Minibinder mutations against a lytic transglycosylase domain-containing protein

The target was a lytic transglycosylase domain-containing protein from a Gammaproteobacteria bacterium.

Target sequence: MIRFFPLVLIFFFSQSFAEVPAYYQQVSVRQQVPATILYAIALQESRPPNGLIEGIDKPWPWTLNCEGNGYFFASRQAAFNVASHFITSGESCDIGLMQISWFWHKHRFNSLNDAFDPVTNIRAGSDYLKELYEKSGSWEYAVGAYHSPSDPVKASSYREKVRTHFTRLMGVAF

Starting binder sequence: MKPPFPPDDDDDVLSVVESEDGGKKRIEVWLREGDKYYKFEAEAPDSKKLIRIILELKKARRSGELDEEKVKEIIKKVLSEP

Here is the predicted structure of the unmutated complex.
């Protein structure tokens, strides 16, 4: 099987590269993780549904999910305050653009507030995705395992959702 | 209007959305019960009351008491306090 990303990136050279925001491209260059994959994951993880903020259909940095409840804040400070309260009370929370689990990945950050920083958050997700890629040599595996490393059904479902975002990004330039 | 939950995210039962329009902060509270979604809107006058509403909703969910009436009760209670 030809690896999906290399061939598609070549064919998309003249299209929509500007649609992937600079934060993701900055991290991609440093860590050699495909920027479109990072952005597709962020779209799946933190895009506010239904135009939550004036019809915005992009990943939102002030996004929090704790114990199955989703929160979208107008400010970093509000997101940090609520996350701090829930984490201090012992809850498991996923943080920011890439929905980084604080419980499993807090060692990637200097502080909880730092985990909300857009570039720092994307870097943490990219580092984890790269670790998963290095275990298998497969970005398709890495994307599924990013969400569900031990549940193949959930990993496959998540991978297909991310693939939909990825395909739309490359096809929508059109 | 589409709900603020991903279609196949079974983990999200409660979503709280803060927005600002015309200099006023507003909240939308979305509750998912199976295939049904409920939306509640209110003006949120300051960050302290917003955080209190969120904490009360979360507490009610943890105790198994979160439903449409409880959401209304919590919002009314907190917004009516000095």
């Amino acid at each position: 099987m030809i690896r999906f990303f290399p061939l598609v990136l070549i064919f998309f050279f003249s299209q929509s590269f500007a649609e992937v925001p600079a934060y993701y491209q900055q991290v991609s260059v440093r860590q050699q993780v495909p920027a479109t994959i990072l952005y597709a994951i962020a779209l799946q993880e933190s895009r506010p549904p239904n135009g939550l903020i004036e019809g915005i259909d992009k990943p939102w940095p002030w996004t929090l999910n704790c114990e199955g409840n989703g929160y979208f804040f107008a400010s970093r400070q509000a997101a940090f305050n609520v996350a701090s309260h829930f984490i201090t009370s012992g809850e498991s929370c996923d943080i920011g653009l890439m929905q980084i689990s604080w419980f499993w990945h807090k060692h990637r950050f200097n502080s909880l507030n730092d985990a909300f920083d857009p570039v720092t958050n994307i870097r943490a997700g990219s580092d984890y995705l790269k670790e998963l890629y290095e275990k298998s040599g497969s970005w398709e595996y890495a994307v599924g395992a990013y969400h569900s490393p031990s549940d193949p059904v959930k990993a496959s479902s998540y991978r297909e959702k991310v693939r939909t975002h990825f395909t739309r990004l490359m096809g929508v330039a059109f | 209007m589409k709900p603020p939950f991903p279609p196949d995210d079974d983990d999200d039962v409660l979503s709280v959305v803060e927005s600002e329009d015309g200099g006023k902060k507003r909240i939308e509270v979305w509750l998912r019960e199976g295939d049904k979604y409920y939306k509640f809107e209110a003006e949120a006058p300051d960050s302290k009351k917003l955080i209190r509403i969120i904490l009360e909703l979360k507490k009610a969910r943890r105790s198994g008491e979160l439903d449409e009436e409880k959401v209304k009760e919590i919002i009314k209670k907190v917004l009516s306090e000095p």

All structures and outcomes here were computed from models of the binding interface, and none was measured.

The first variant, I51S, was expected to weaken binding. Ile51, on the binder's first helix, had only grazed target Val82, yet with serine there the binder could not be placed reliably. Serine may have been too short to reach the target, or less supportive of the helix. The starting design remained the incumbent.

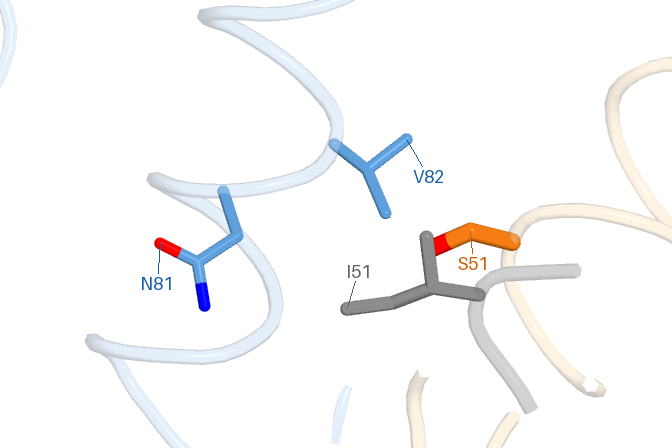
I51S is shown with target Asn81 and Val82, with the old side chain in gray, the new one in orange and target residues in blue. These views use one predicted model apiece and draw its polar contacts as dashes; the text goes by what most predictions agree on, which may be fewer bonds.

Swapping in V16F and E18A was predicted to make a weaker binder. On the binder's first strand, Val16 had formed backbone hydrogen bonds with target Gly70 and Phe72 and rested against Tyr71, while binder Glu18 had bonded to the backbone of target Phe72 and Ala74. The variant gave no dependable pose and was dropped. A bulky ring may have disturbed this strand pairing, but the two mutations were not tested separately.

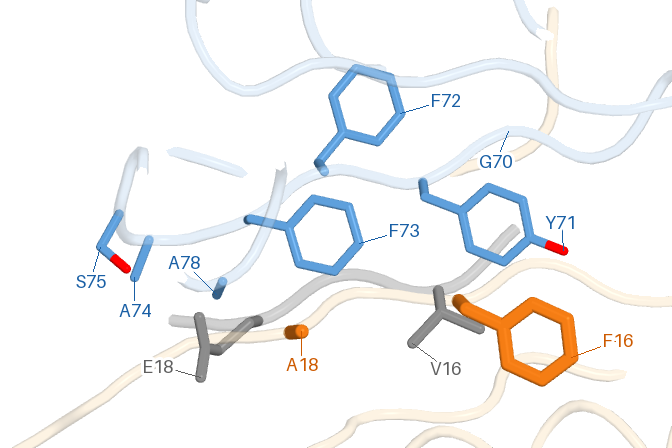
V16F and E18A are shown with target Gly70, Tyr71, Phe72 and Ala74.

K2S with D12Q amounted to a neutral change in the predictions. As the pose shifted, binder position 2 traded a faint contact with target Asn50 for one with Pro149. Binder Gln12 brushed target Asn65 and Gly70 as well as Gly68, which the aspartate had already reached. Both loop positions stayed peripheral, and neither mutation was kept.

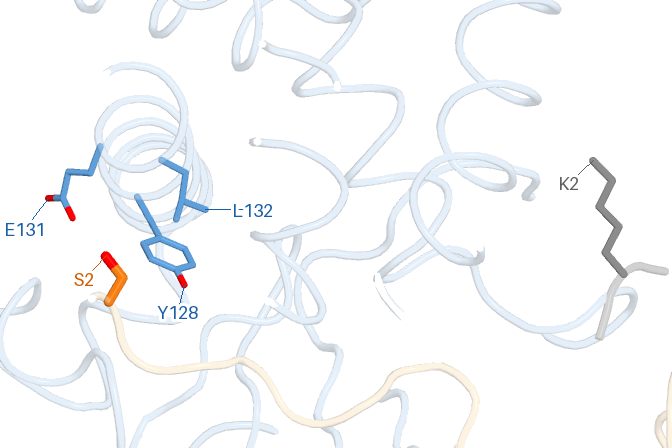
K2S is shown with target Tyr128, Glu131 and Leu132, with the old binder laid onto the new pose.

S19R was modelled as affinity-enhancing. Ser19, on the binder's first strand, had lightly touched target Leu52, and the longer arginine also skimmed target Ala74. The pose moved, and binder Leu14 lost its packing against target Asn69. These contacts did not explain the gain. The variant became the incumbent.

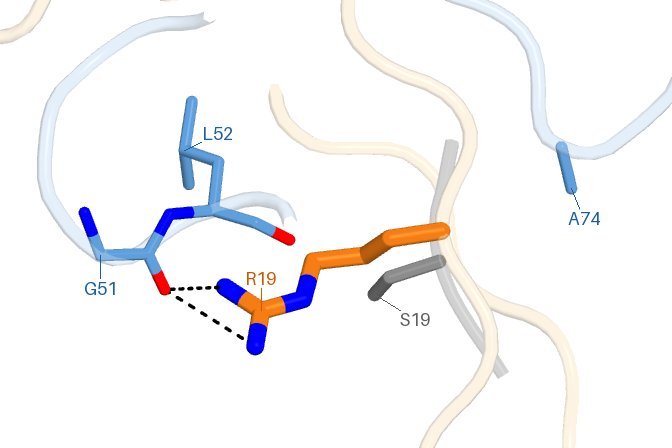
S19R is shown with target Gly51, Leu52 and Ala74.

S15N with V17R was expected to weaken binding greatly. Binder Ser15 had made only a glancing contact with target Gly70, but Val17 on the same strand had packed against target Leu52 and Phe72. No trustworthy pose emerged for the variant. Putting a long, charged side chain on that hydrophobic patch was a plausible cause, although asparagine's poor fit to strands could also have contributed. The incumbent stood.

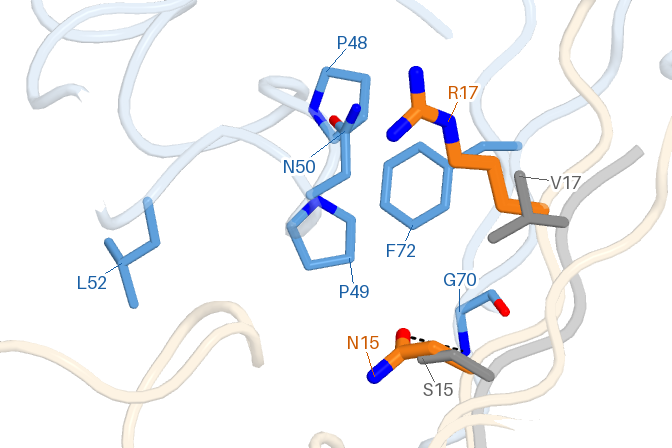
S15N and V17R are shown with target Pro49, Leu52, Gly70 and Phe72.

Introducing V13S and R61W gave a stronger predicted binder. Binder position 13 had no steady target contact with either side chain. On the binder's first helix, Arg61 had hydrogen-bonded to target Asn69, which the tryptophan only brushed. In the shifted pose, binder Met1 packed against target Trp104, binder Ile54 reached target Phe73, and binder Arg62 gained a salt bridge to target Glu91, while binder Val17 left target Leu52. The benefit may have come from this resettling, and both mutations were carried forward.

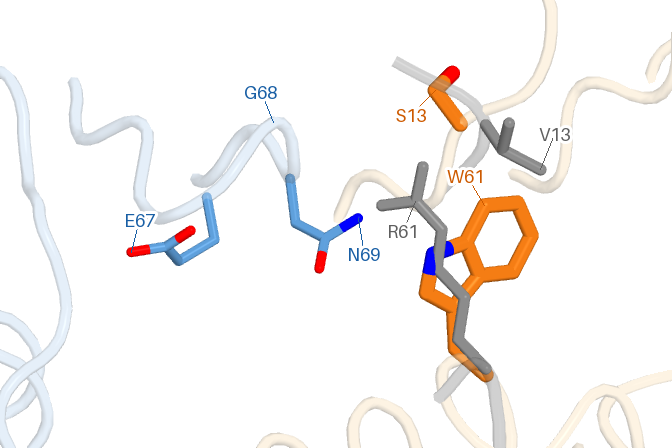
V13S and R61W are shown with target Glu67, Gly68 and Asn69.

For L14S, S15W and V16I together, the computed result was a large setback. Binder Leu14 had shared a backbone hydrogen bond with target Gly70, whereas serine bonded to target Asn69 instead. Binder Trp15 packed against target Gly70, and binder Ile16 retained the valine's contacts. The pose shifted, bringing binder Val17 and Arg19 onto target Leu52 and taking binder Met1 off target Trp104. Fraying at one end of the strand pairing may have outweighed the new contacts, but no single mutation could be blamed. All were discarded.

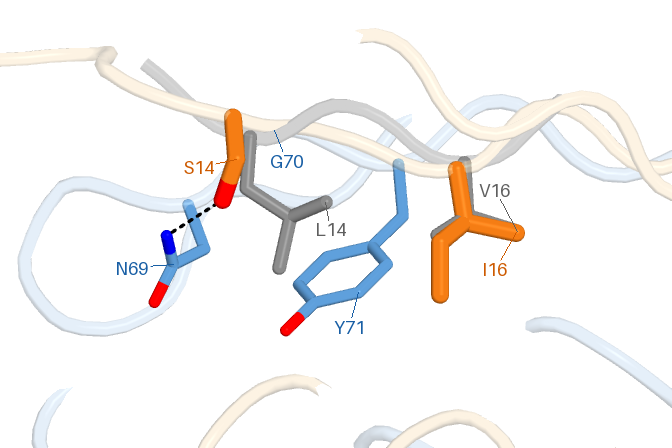
L14S and V16I are shown with target Asn69, Gly70 and Tyr71.

D21E with K58R was classed as affinity-enhancing in the predictions. Binder position 21 made no lasting target contact before or after. Lys58, on the binder's first helix, had hydrogen-bonded to target Cys66 and Asn69, packed against Phe86 and formed a salt bridge with Glu91. Arginine kept only the salt bridge. Elsewhere, binder Trp30 and Ile51 gained packing against target Pro49 and Val82, respectively, while binder Ile54, Leu55 and Arg62 lost their respective contacts with target Val82, His85 and Glu91. Arginine's broad charged group may have paired better with the glutamate, but the contacts offered no clear explanation. Both mutations joined the incumbent.

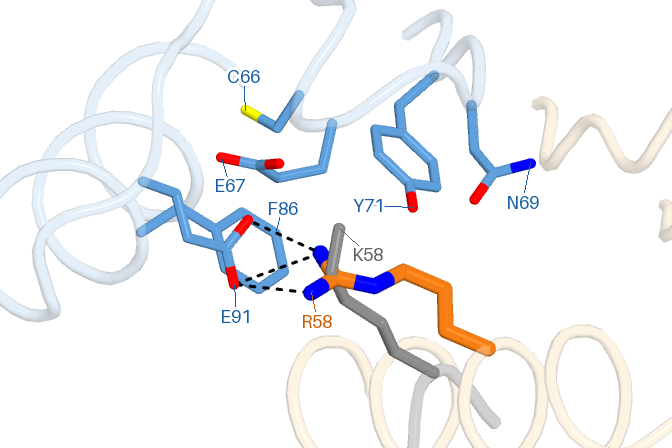
K58R is shown with target Cys66, Asn69, Phe86 and Glu91.

D12V with I54L was expected to weaken binding sharply. Binder loop position 12 had no steady contact in either form. Binder Ile54 had packed against target Tyr71 and Phe86, and leucine kept both and added Val82. The pose shifted, with binder Arg58 bonding to the backbone of target Cys66 and binder Trp30 leaving target Pro49. The contacts did not account for so large a loss, which might have reflected leucine's different shape or an altered loop. The incumbent was retained.

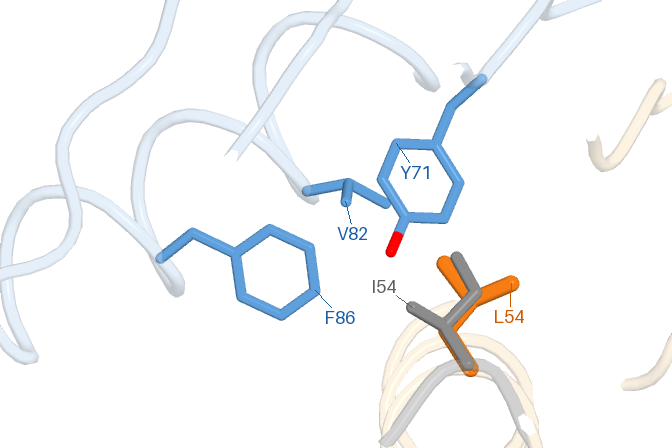
I54L is shown with target Tyr71, Val82 and Phe86.

Swapping in L14I, K25E and R58Y left a much weaker binder in the models. Binder Ile14 kept the leucine's packing against target Asn69 and added backbone hydrogen bonds to Asn69 and Gly70, while position 25, on the binder's second strand, stayed out of steady contact. Binder Tyr58 lay against target Glu67, Phe86 and Glu91 and hydrogen-bonded to Glu91, but could not preserve the salt bridge. Losing that charge might have mattered, though the pose also moved and the tyrosine's effect was not isolated. None of the mutations was kept.

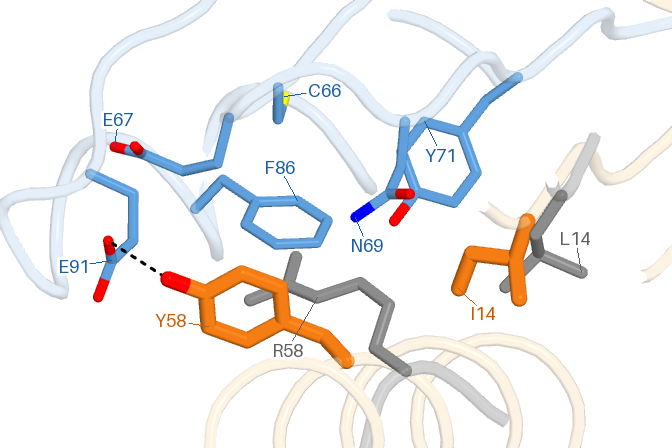
L14I and R58Y are shown with target Glu67, Asn69, Phe86 and Glu91.

L14I alone was a large predicted setback. The isoleucine again packed against target Asn69 and added backbone bonds to Asn69 and Gly70. The binder's first helix gained contacts with target Val82, His85 and Glu91, while binder Trp30 lost target Pro49. These changes did not explain the outcome, but the mutation was evidently enough to do substantial harm and could have accounted for the preceding loss. Leucine's particular shape may have suited this end of the strand, and the incumbent kept it.

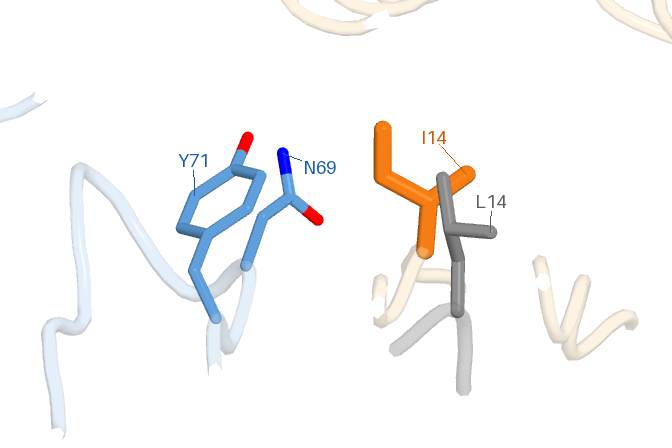
L14I is shown with target Asn69 and Tyr71.

A44V, I51E and L55F together were computed to be affinity-enhancing. Binder loop position 44 had no steady contact either way. Binder Ile51 had packed against target Val82 and His85, whereas glutamate hydrogen-bonded to target Asn81. One helical turn along, binder Leu55 had rested on target Phe86, and phenylalanine spread across Val82, His85 and Phe86. The larger ring plausibly took over the surface that the isoleucine had covered, leaving position 51 free for a polar partner. In the new pose, binder Ile54 regained target Val82, and binder Arg58 and Trp61 engaged target Asn69. Losses included a backbone bond between binder Glu18 and target Ala74, and packing between binder Leu50 and target Phe73. The mutations entered the incumbent as a group, with their separate contributions unknown.

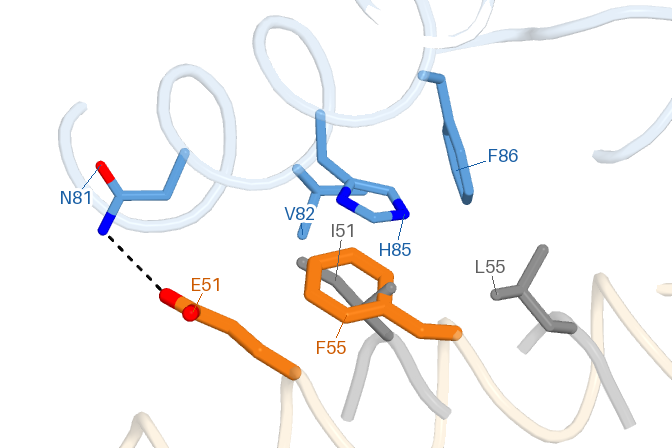
I51E and L55F are shown with target Asn81, Val82, His85 and Phe86.

K36E with R62K was expected to leave binding about as it was. Position 36, on the binder's third strand, had no steady contact, and binder Lys62 preserved the arginine's salt bridge to target Glu91, suggesting that either positive side chain could serve. A shift in pose brought binder Pro4 against target Pro49 and let binder Arg19 bond to the backbone of target Asn50, without net benefit. The incumbent was unchanged.

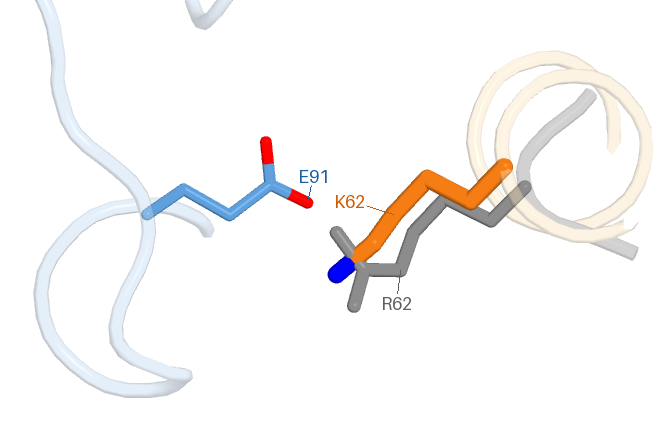
R62K is shown with target Glu91.

Substituting K77R produced an about equally good predicted binder. Neither lysine nor arginine at this site on the binder's second helix held any contact with the target. Although the pose shifted, the result was consistent with a conservative change away from the interface, and it was not adopted.

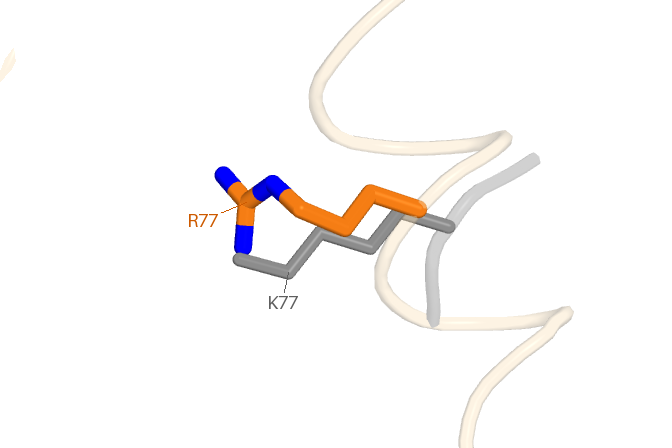
K77R is shown with no target residue close enough to be drawn.

K2F with P6E came out as a neutral change in the models. Binder Lys2 had packed against target Tyr128 and Tyr146 and hydrogen-bonded to Tyr146. Phenylalanine lost all of this as the pose moved, while binder position 6 had no steady contact before or after. The absence of a penalty suggested that the lysine's contacts contributed little. Neither mutation was kept.

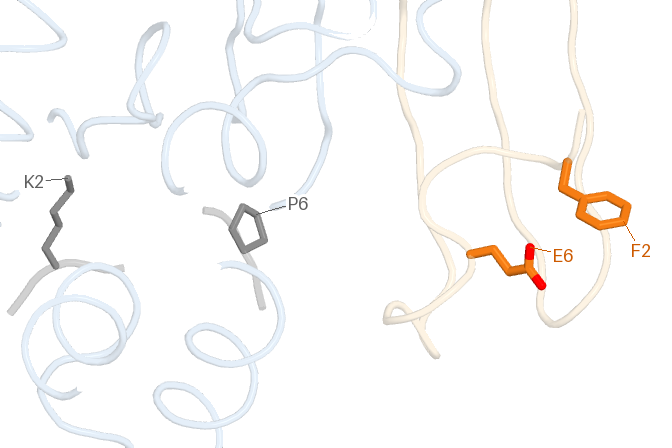
K2F and P6E are shown with the old binder laid onto the new pose and no target residue near enough to draw.

The best design overall carried V13S, S19R, D21E, A44V, I51E, L55F, K58R and R61W. It was predicted to be a far better binder than the starting design, and its interface was modelled with confidence.

Final binder sequence: MKPPFPPDDDDDSLSVVEREEGGKKRIEVWLREGDKYYKFEAEVPDSKKLERIIFELRKAWRSGELDEEKVKEIIKKVLSEP

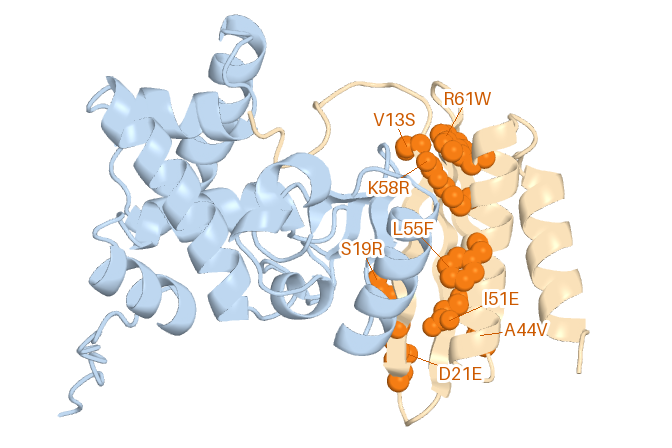
The whole final complex is shown with the target in pale blue, the binder in pale orange and the side chains that differ from the start as orange spheres.

The predictions favored a binder that paired a strand with target Gly70 through Phe72 and laid a helix against the neighboring hydrophobic surface. On the binder's strand, that meant leucine at 14, compact hydrophobic valines at 16 and 17, and Glu18 reaching the backbone of target Ala74. On its helix, the favored combination placed Ile54 against target Tyr71, Phe73, Val82 and Phe86, and an aromatic ring at 55 across target Val82, His85 and Phe86. Around these sat binder Glu51 bonding to target Asn81, binder Trp61 beside target Asn69, and positive side chains at binder positions 58 and 62 facing target Glu91, with arginine at 58 and either arginine or lysine at 62.

The clearest things to avoid, each tested alone, were isoleucine at binder position 14 and serine at 51. Aromatic bulk at 15 or 16, arginine at 17, leucine at 54 and tyrosine at 58 were suspect, but appeared only in losing combinations. Mutations tried near the binder's ends made little predicted difference, and extra contacts alone were a poor guide to better predicted binding.